Mutating a nanobody against an Actinospica DUF5130 protein

The starting design is a 119-residue nanobody that sets all three CDR loops against a mostly helical patch of its target, a DUF5130 family protein from Actinospica. All structures and outcomes here are computed predictions, unverified by experiment.

Target sequence: MAPGEATVIESAQIQRAIKIAEKRTGLNWSVFVGDLGAEPRAEALARHGALGPAAAESVLLAVDPAKHRLEIVTGSRARKRLDDRSCALAAASMAGTFAVRDLDGGIARGILALVEHVRRG

Starting binder sequence: QVQLVESGGGLVQAGGSLRLSCAASGSISNILLMGWYRQAPGKQRELVATIEYTGIINYADSVKGRFTISRDNAKNTVYLQMNSLKPEDTAVYYCRHLIADGDLPTDYWGQGTQVTVSS

Here is the predicted structure of the unmutated complex.
């Protein structure tokens, strides 16, 4: 895992949002912050796949703040409850927060906004 | 190590249909994404359709409603059903597999199959 994940893991705002999201949805939530390379979606997919057996119930937010890129990958079971449109809108909204230099707060608010779109089930 | 072989291309009249297939050979582990891209002469290669291992499907706007991507994971094969073909769909169609093998994802591309749609 990249150094950016260690930085994200240490963020109290993000960790709190993850705990709230997991409690409210029953899904697993993960955040990666760092270089997503030339093809951010490919990197996000690889990192989501590396979550192993839990990937099906997992939502990954992969954030490249330097390039203003964000990818949200939902596992096969998670995507039945959190649709692709909601993820795309949330990704676009969160990408704007990189300009205000409150990265941790933007990610945390984005997670909590996504939780409101998760179908009960 | 992994080789992709496309098939199903050819010449067809406008309004017709073709079905492309792409089979992967070799020892294959986690396929993260399968897809179809196309390149017309003098143009850049563009996305046509992709299907991610999670089940997420993406289409180029120009093909939505006319093309359908599908896969057979047991055969490591991706398909593209192309209906209501237009002369503008004329291109070489390339298969893509993104495979997690070791630390980094690796792209594999087919050699391409020609699709020509006559007016």
């Amino acid at each position: 895992m990249a150094p950016g994940e260690a930085t994200v893991i240490e963020s109290a705002q993000i960790q709190r949002a993850i705990k709230i999201a997991e409690k409210r949805t029953g899904l697993n939530w993960s955040v990666f912050v760092g270089d997503l390379g030339a093809e951010p979606r490919a990197e996000a997919l690889a990192r989501h796949g590396a979550l192993g057996p839990a990937a099906a119930e997992s939502v990954l937010l992969a954030v490249d703040p330097a390039k203003h890129r964000l990818e949200i990958v939902t596992g096969s079971r998670a995507r039945k409850r959190l649709d692709d449109r909601s993820c795309a809108l949330a990704a676009a909204s969160m990408a704007g927060t990189f300009a205000v230099r409150d990265l941790d707060g933007g990610i945390a608010r984005g997670i909590l906004a996504l939780v409101e779109h998760v179908r009960r089930g | 190590q992994v080789q992709l072989v496309e098939s199903g291309g050819g010449l067809v009249q406008a309004g017709g249909s073709l079905r492309l297939s792409c089979a992967a050979s070799g020892s294959i582990s986690n396929i993260l994404l399968m897809g179809w891209y196309r390149q017309a002469p003098g143009k850049q290669r563009e996305l046509v359709a992709t299907i991610e291992y999670t089940g997420i499907i993406n289409y180029a706007d120009s093909v939505k409603g006319r093309f359908t991507i599908s896969r057979d994971n047991a055969k490591n094969t991706v398909y593209l059903q192309m209906n209501s073909l237009k002369p503008e769909d004329t291109a070489v169609y390339y298969c893509r597999h993104l495979i997690a093998d070791g630390d980094l994802p690796t792209d594999y591309w087919g050699q391409g199959t020609q699709v020509t749609v006559s007016s």

Residues are numbered sequentially along each chain, not by an antibody scheme. Binder Leu32, Leu33, Leu98 and Pro105 cover a nonpolar strip formed by target Ala42, Leu45 and Ala46. Binder Tyr53 hydrogen-bonds to target His48 and the Gly49 backbone, while binder Glu52 and Arg96 form salt bridges with target Arg41 and Glu39, respectively. Each mutant is made from and compared with the template, meaning the best design so far.

1. Q: Is the Thr54Asn mutant predicted to bind worse than the template? A: Yes, far worse. Binder Thr54 rests against target Gly75, and with asparagine the binder has no reliable placement. A longer, more polar side chain may fit poorly so near the target's backbone.

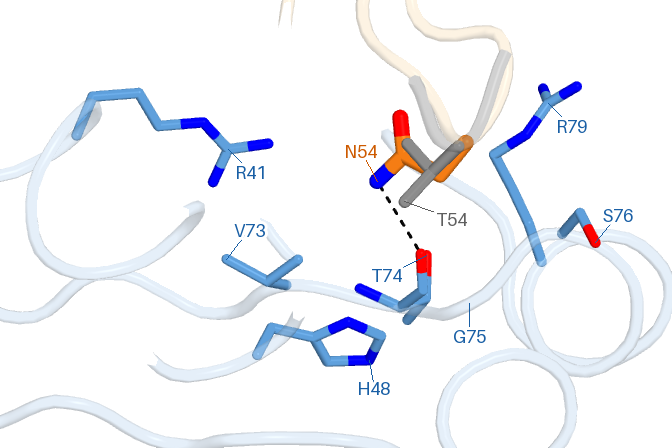
Thr54Asn, with the old side chain gray, the new one orange, and target residues including Thr74, Gly75 and Ser76 blue. The close-ups each come from a single predicted structure, whose polar contacts are dashed; some don't hold up in repeat predictions, and the text doesn't count them.

2. Q: Is my colleague right to expect poorer binding from Thr54Phe+Pro105Ala? A: Yes, predicted binding is far poorer. Binder Thr54 and Pro105 touch target Gly75 and Ala46, respectively, and the mutant's position is uncertain. Crowding by the ring or loss of proline's rigidity could be responsible.

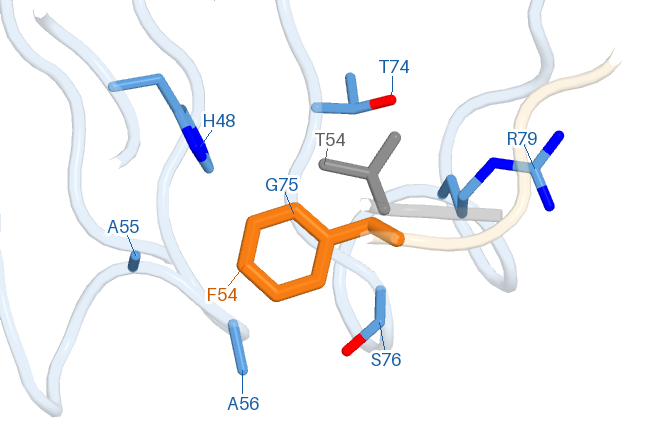
Thr54Phe, overlaid on the template's pose, near target His48, Gly75 and Arg79.

3. Q: Would you tell me whether Pro105Val is modelled to bind more tightly or more loosely? A: Much more loosely. Binder Pro105 lies against target Ala46, and no dependable complex emerges with valine. Both are nonpolar, so proline's shaping of CDR3 may be what counts.

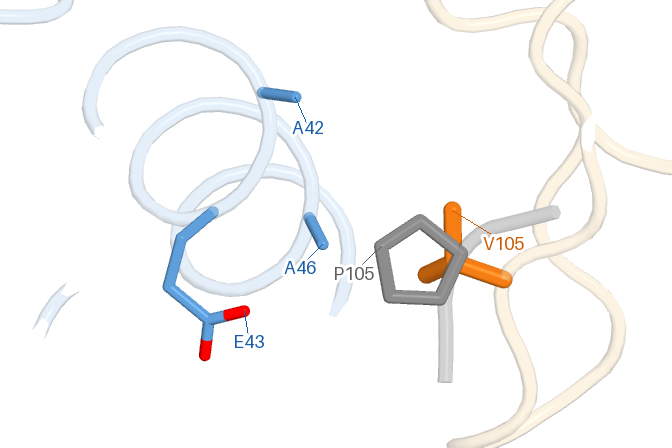
Pro105Val beside target Ala42, Glu43 and Ala46.

4. Q: Should I expect Leu32Val to leave binding intact, or change it? A: Expect a change for the better, making this the new template. Binder Leu32 reaches target Leu45 and Ala46, whereas valine reaches only Leu45. However, binder Ala100 now meets target Ala46 and Gly49, and binder Tyr53 settles against Gly49. The smaller side chain may let neighbouring loops approach.

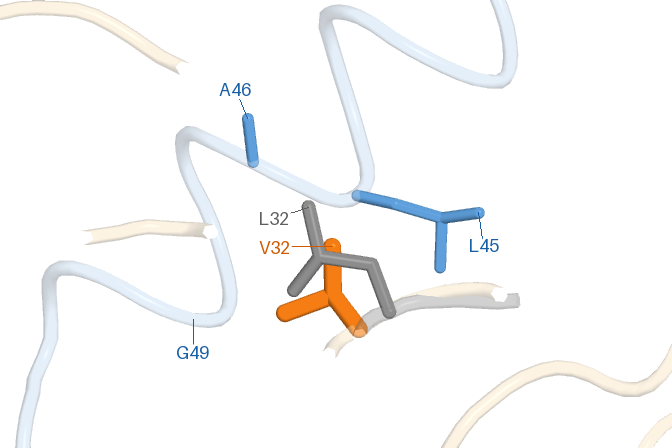
Leu32Val beside target Leu45, Ala46 and Gly49.

5. Q: Is Ile56Trp worse at binding than the template? A: Yes, far worse in the prediction. Binder Ile56 touches target Arg79 and Asp84. Tryptophan keeps only Asp84, and binder Ala100 parts from target Gly49, suggesting that the bulky ring fits awkwardly.

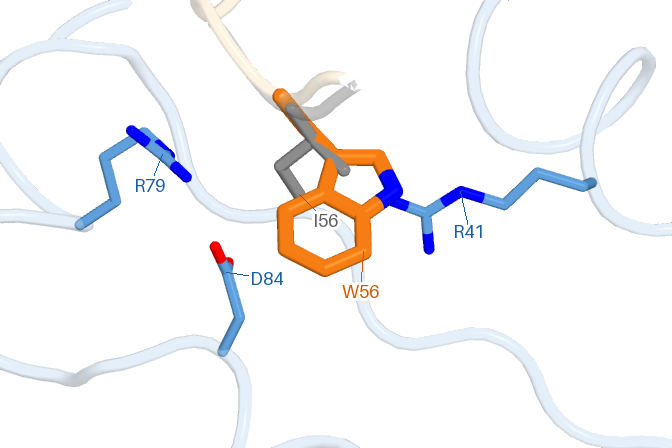
Ile56Trp beside target Arg41, Arg79 and Asp84.

6. Q: Is it true, as my colleague thinks, that Val32Leu+Ile56Arg binds more poorly? A: No, it is predicted to bind more strongly and becomes the template. Binder Arg56 keeps isoleucine's contacts and adds a salt bridge to target Asp84, although it also touches the like-charged Arg41. Binder Leu32 regains target Ala46, while the binder loses its Ala100 contacts and a hydrogen bond from its Thr54 backbone to target Arg79. Only Arg56 distinguishes this mutant from the starting design, so it accounts for the gain over that design, plausibly through charge pairing.

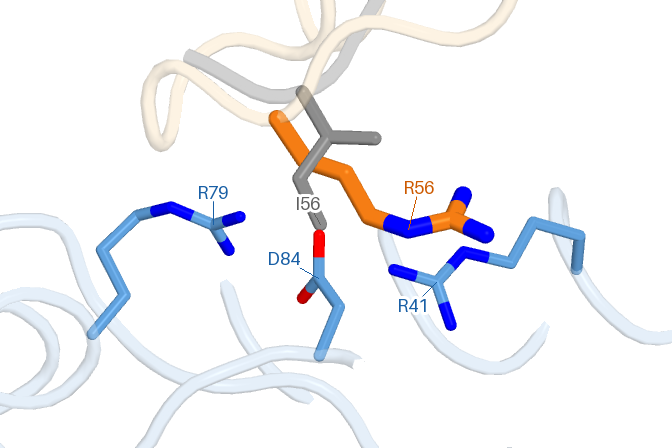
Ile56Arg beside target Arg41, Arg79 and Asp84.

7. Q: Could you say whether Arg56Lys+Leu98Ile binds more tightly or more loosely? A: More tightly, as modelled, and both mutations carry forward. Binder Lys56 stays against target Arg79 and Asp84 without the salt bridge, and remains near Arg41 without leaning on it. Binder Ile98 touches target Ala42 as leucine does, and binder Pro105 now joins it. These contacts do not clearly explain the gain, and neither mutation can be credited alone.

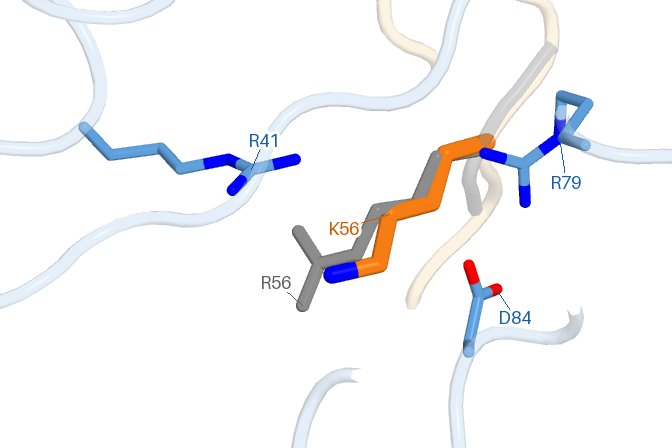
Arg56Lys beside target Arg41, Arg79 and Asp84.

8. Q: Should I expect Tyr53Thr+Thr54Asn to preserve binding or alter it? A: Expect much worse binding. In the template, binder Tyr53 engages target Leu45, His48 and Gly49, and binder Thr54 meets target Gly75. Neither replacement keeps a consistent contact, and the nanobody sits differently.

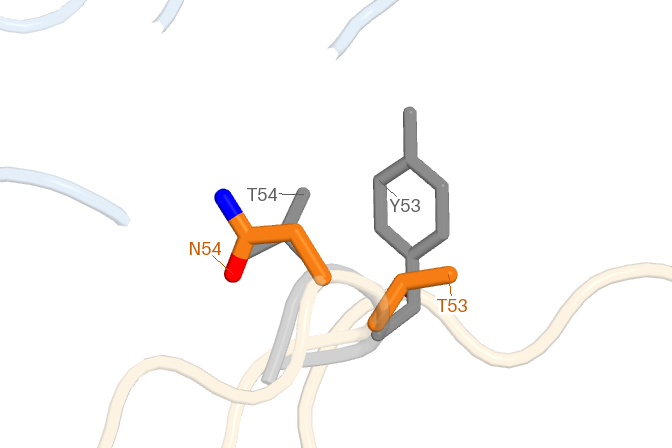
Tyr53Thr+Thr54Asn, with the template overlaid on the mutant's pose and no target residues drawn.

9. Q: Is Glu52Asp+Lys56Thr predicted to bind worse than the template? A: Yes, far worse, with no trustworthy placement. Aspartate may be too short to reproduce binder Glu52's salt bridge to target Arg41. Threonine may likewise fall short of Lys56's partners, target Arg79 and Asp84.

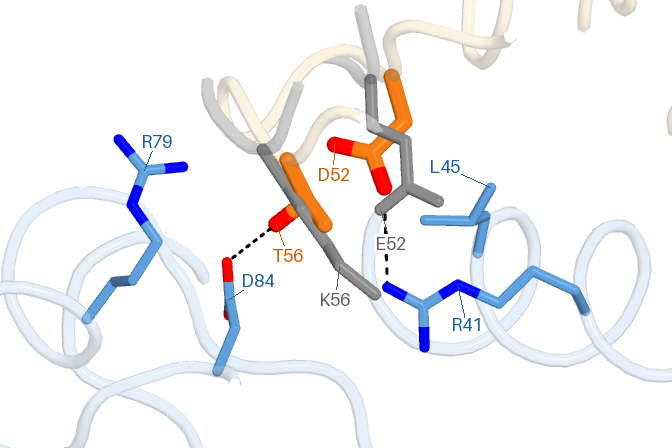
Glu52Asp+Lys56Thr beside target Arg41, Leu45, Arg79 and Asp84.

10. Q: My colleague thinks Arg96Lys+Leu104Gly weakens binding; do you agree? A: Yes, computed binding is far weaker, and the pose is uncertain. Lysine keeps binder Arg96's charge but may pair less well with target Glu39. Binder Leu104 has no lasting target contact, yet glycine there could loosen CDR3.

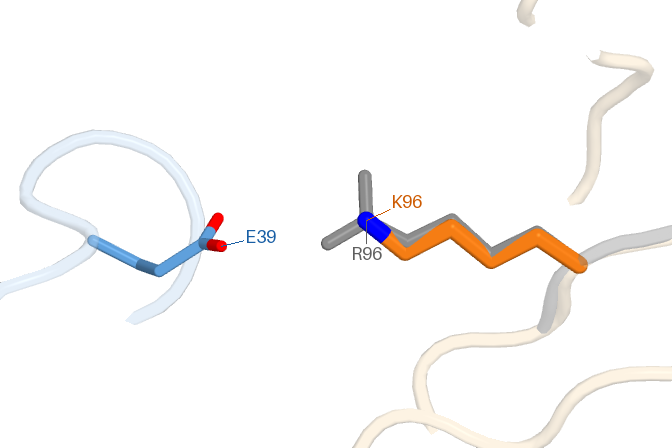
Arg96Lys, overlaid on the template's pose, near target Glu39.

11. Q: Would you tell me whether Arg96Asp binds more tightly or more loosely? A: Far more loosely in the prediction, with no settled placement. The binder's positive partner for target Glu39 becomes negative, probably turning attraction into repulsion where binder Asp107 already brings a like charge.

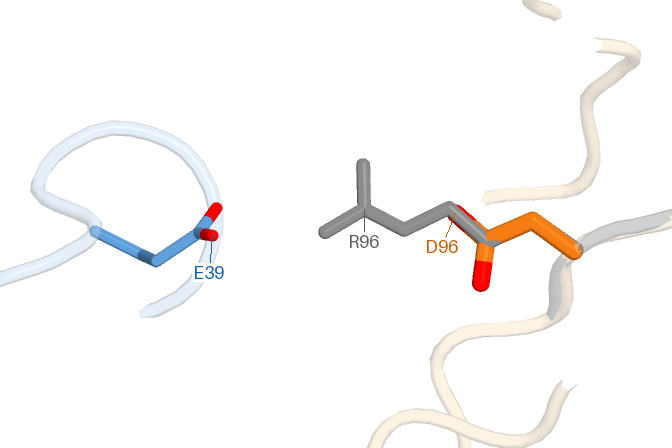
Arg96Asp, overlaid on the template's pose, near target Glu39.

12. Q: Should I expect Leu32Ile to leave binding intact, or change it? A: Expect a large change for the worse. Binder residue 32 loses its hold on target Leu45 and Ala46, and the nanobody shifts. Binder Leu33, Ile98 and Pro105 also lose target Leu45, Ala42 and Ala46, respectively. Exact shape seems important, since branching near the backbone cannot be the whole explanation: valine shares it and helps in the starting design.

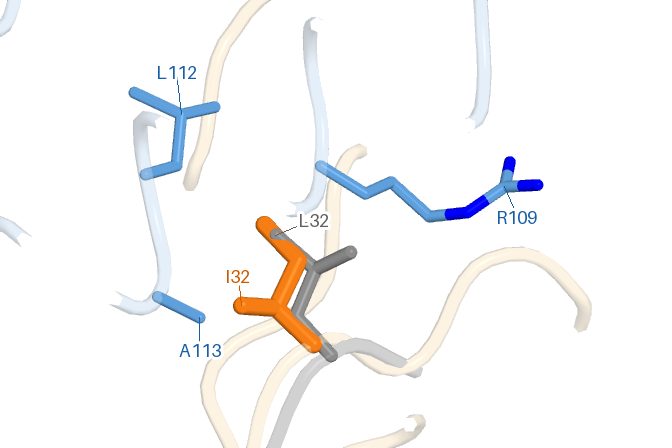
Leu32Ile, with the template overlaid on the mutant's pose, near target Arg109, Leu112 and Ala113.

13. Q: Is Glu52Asp+Thr54Leu worse at binding than the template? A: Yes, far worse as modelled, and no convincing complex emerges. Shortening binder Glu52 may strain its link to target Arg41, while enlarging binder Thr54 may crowd target Gly75. The effects cannot be separated.

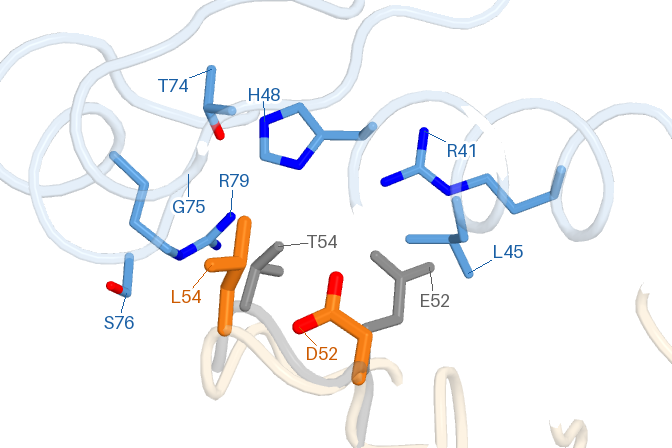
Glu52Asp+Thr54Leu, overlaid on the template's pose, near target Arg41, Leu45 and Gly75.

14. Q: Is my colleague right that Leu32Tyr+Ile98Leu binds more poorly? A: Yes, predicted binding is far poorer, with the placement unresolved. Tyrosine may be too large for binder Leu32's place on target Leu45 and Ala46. Binder Leu98 fits against target Ala42 in earlier templates, which casts suspicion on the tyrosine without isolating it.

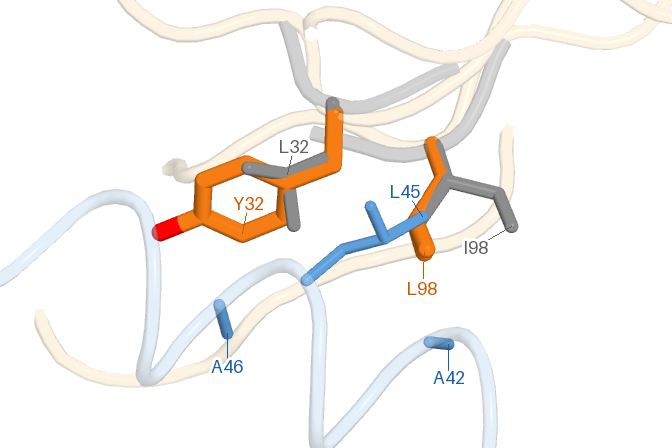
Leu32Tyr+Ile98Leu, overlaid on the template's pose, near target Ala42, Leu45 and Ala46.

15. Q: Could you say whether Tyr53Arg+Gly55Lys binds more tightly or more loosely? A: Much more loosely, as computed, and the mutant cannot be placed reliably. The binder gives up the ring that lies on target Leu45 and Gly49. Its Gly55 only grazes target Arg79, and lysine there might be repelled.

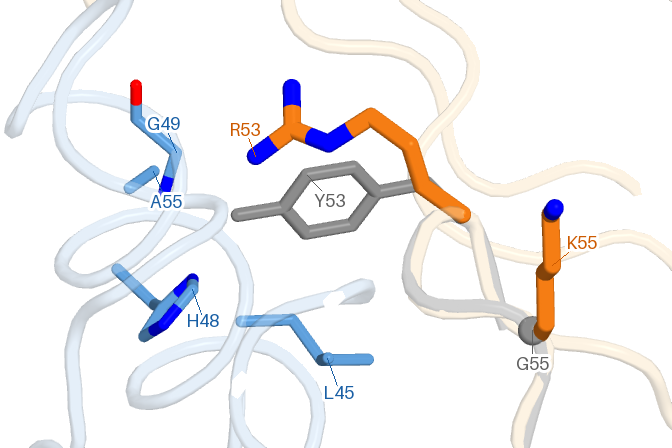
Tyr53Arg+Gly55Lys, overlaid on the template's pose, near target Leu45, His48 and Gly49.

16. Q: Should I expect Tyr53Phe to preserve binding or alter it? A: Expect far worse binding, with no dependable pose. Phenylalanine keeps binder Tyr53's ring and lacks only its hydroxyl. This suggests that the hydrogen bonds to target His48 and the Gly49 backbone anchor the interface.

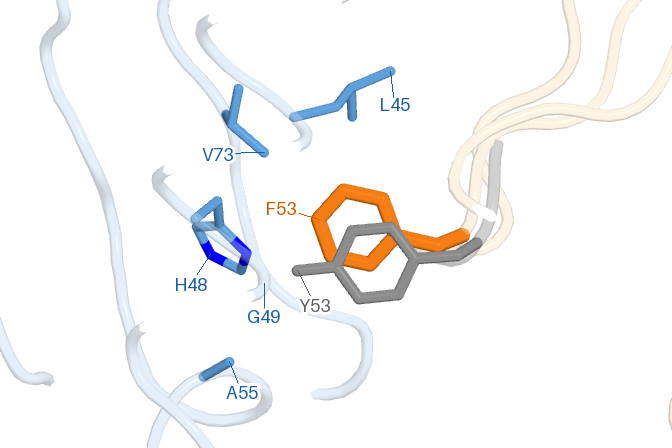
Tyr53Phe, overlaid on the template's pose, near target Leu45, His48 and Gly49.

17. Q: Is Glu52Gly+Arg96Tyr predicted to bind worse than the template? A: Yes, far worse. The binder loses the charges that pair with target Arg41 and Glu39, along with Glu52's contact with target Leu45. This probably explains why no clear placement emerges.

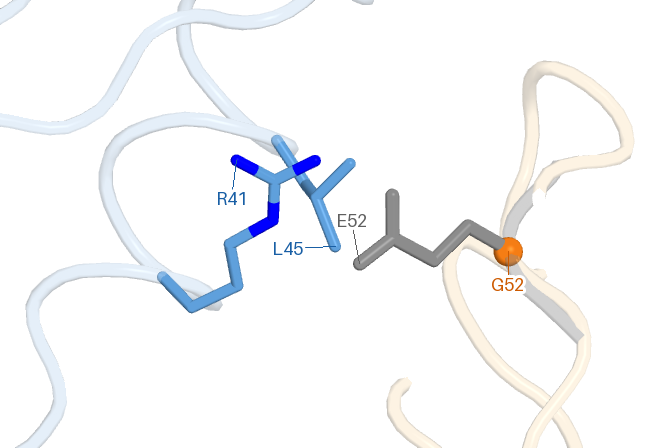
Glu52Gly, overlaid on the template's pose, near target Arg41 and Leu45.

18. Q: My colleague expects Glu52Asp+Tyr53Phe to bind more poorly; what is your opinion? A: The prediction agrees, showing far weaker binding and an uncertain pose. Removing binder Tyr53's hydroxyl beside target His48 is very damaging alone, so any added cost of shortening binder Glu52 opposite target Arg41 is hidden.

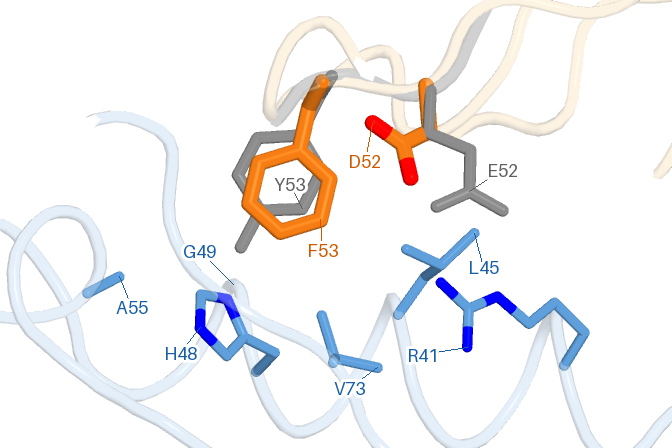
Glu52Asp+Tyr53Phe, overlaid on the template's pose, near target Arg41, Leu45, His48 and Gly49.

The best design is mutant 7, which differs from the start by Ile56Lys+Leu98Ile. Its predicted binding is far better than the starting design's, and its interface is modelled with confidence.

Final binder sequence: QVQLVESGGGLVQAGGSLRLSCAASGSISNILLMGWYRQAPGKQRELVATIEYTGKINYADSVKGRFTISRDNAKNTVYLQMNSLKPEDTAVYYCRHIIADGDLPTDYWGQGTQVTVSS

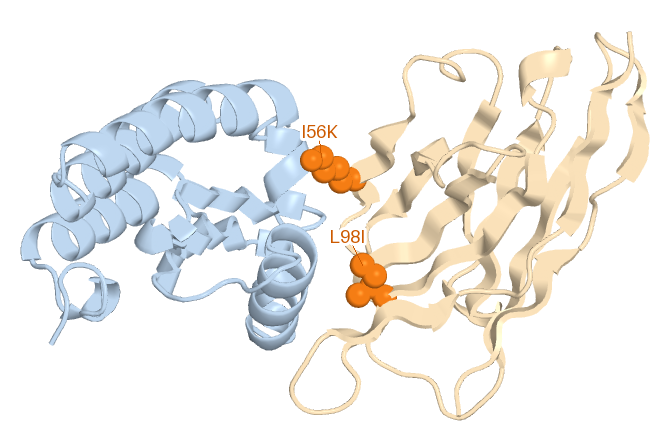
The whole final complex, with the target pale blue, the binder pale orange, and binder Lys56 and Ile98 as orange spheres.

For this target, the predictions favor closely fitted nonpolar side chains over its Ala42, Leu45 and Ala46, supplied by binder Leu32, Leu33, Ile98 and Pro105. Val32 and Leu98 also serve in earlier templates. Binder position 53 calls for tyrosine, with its hydroxyl, beside target His48 and Gly49, and position 54 for a compact threonine against target Gly75. A long, flexible, positive side chain is favored at binder position 56, near target Asp84.

The predictions also favor keeping binder Arg96 opposite target Glu39 and binder Glu52 opposite target Arg41, although Glu52 is never mutated alone. In the binder, they argue against tryptophan at 56, a negative charge at 96, and assuming that modest swaps such as Leu32Ile, Tyr53Phe, Thr54Asn or Pro105Val are harmless.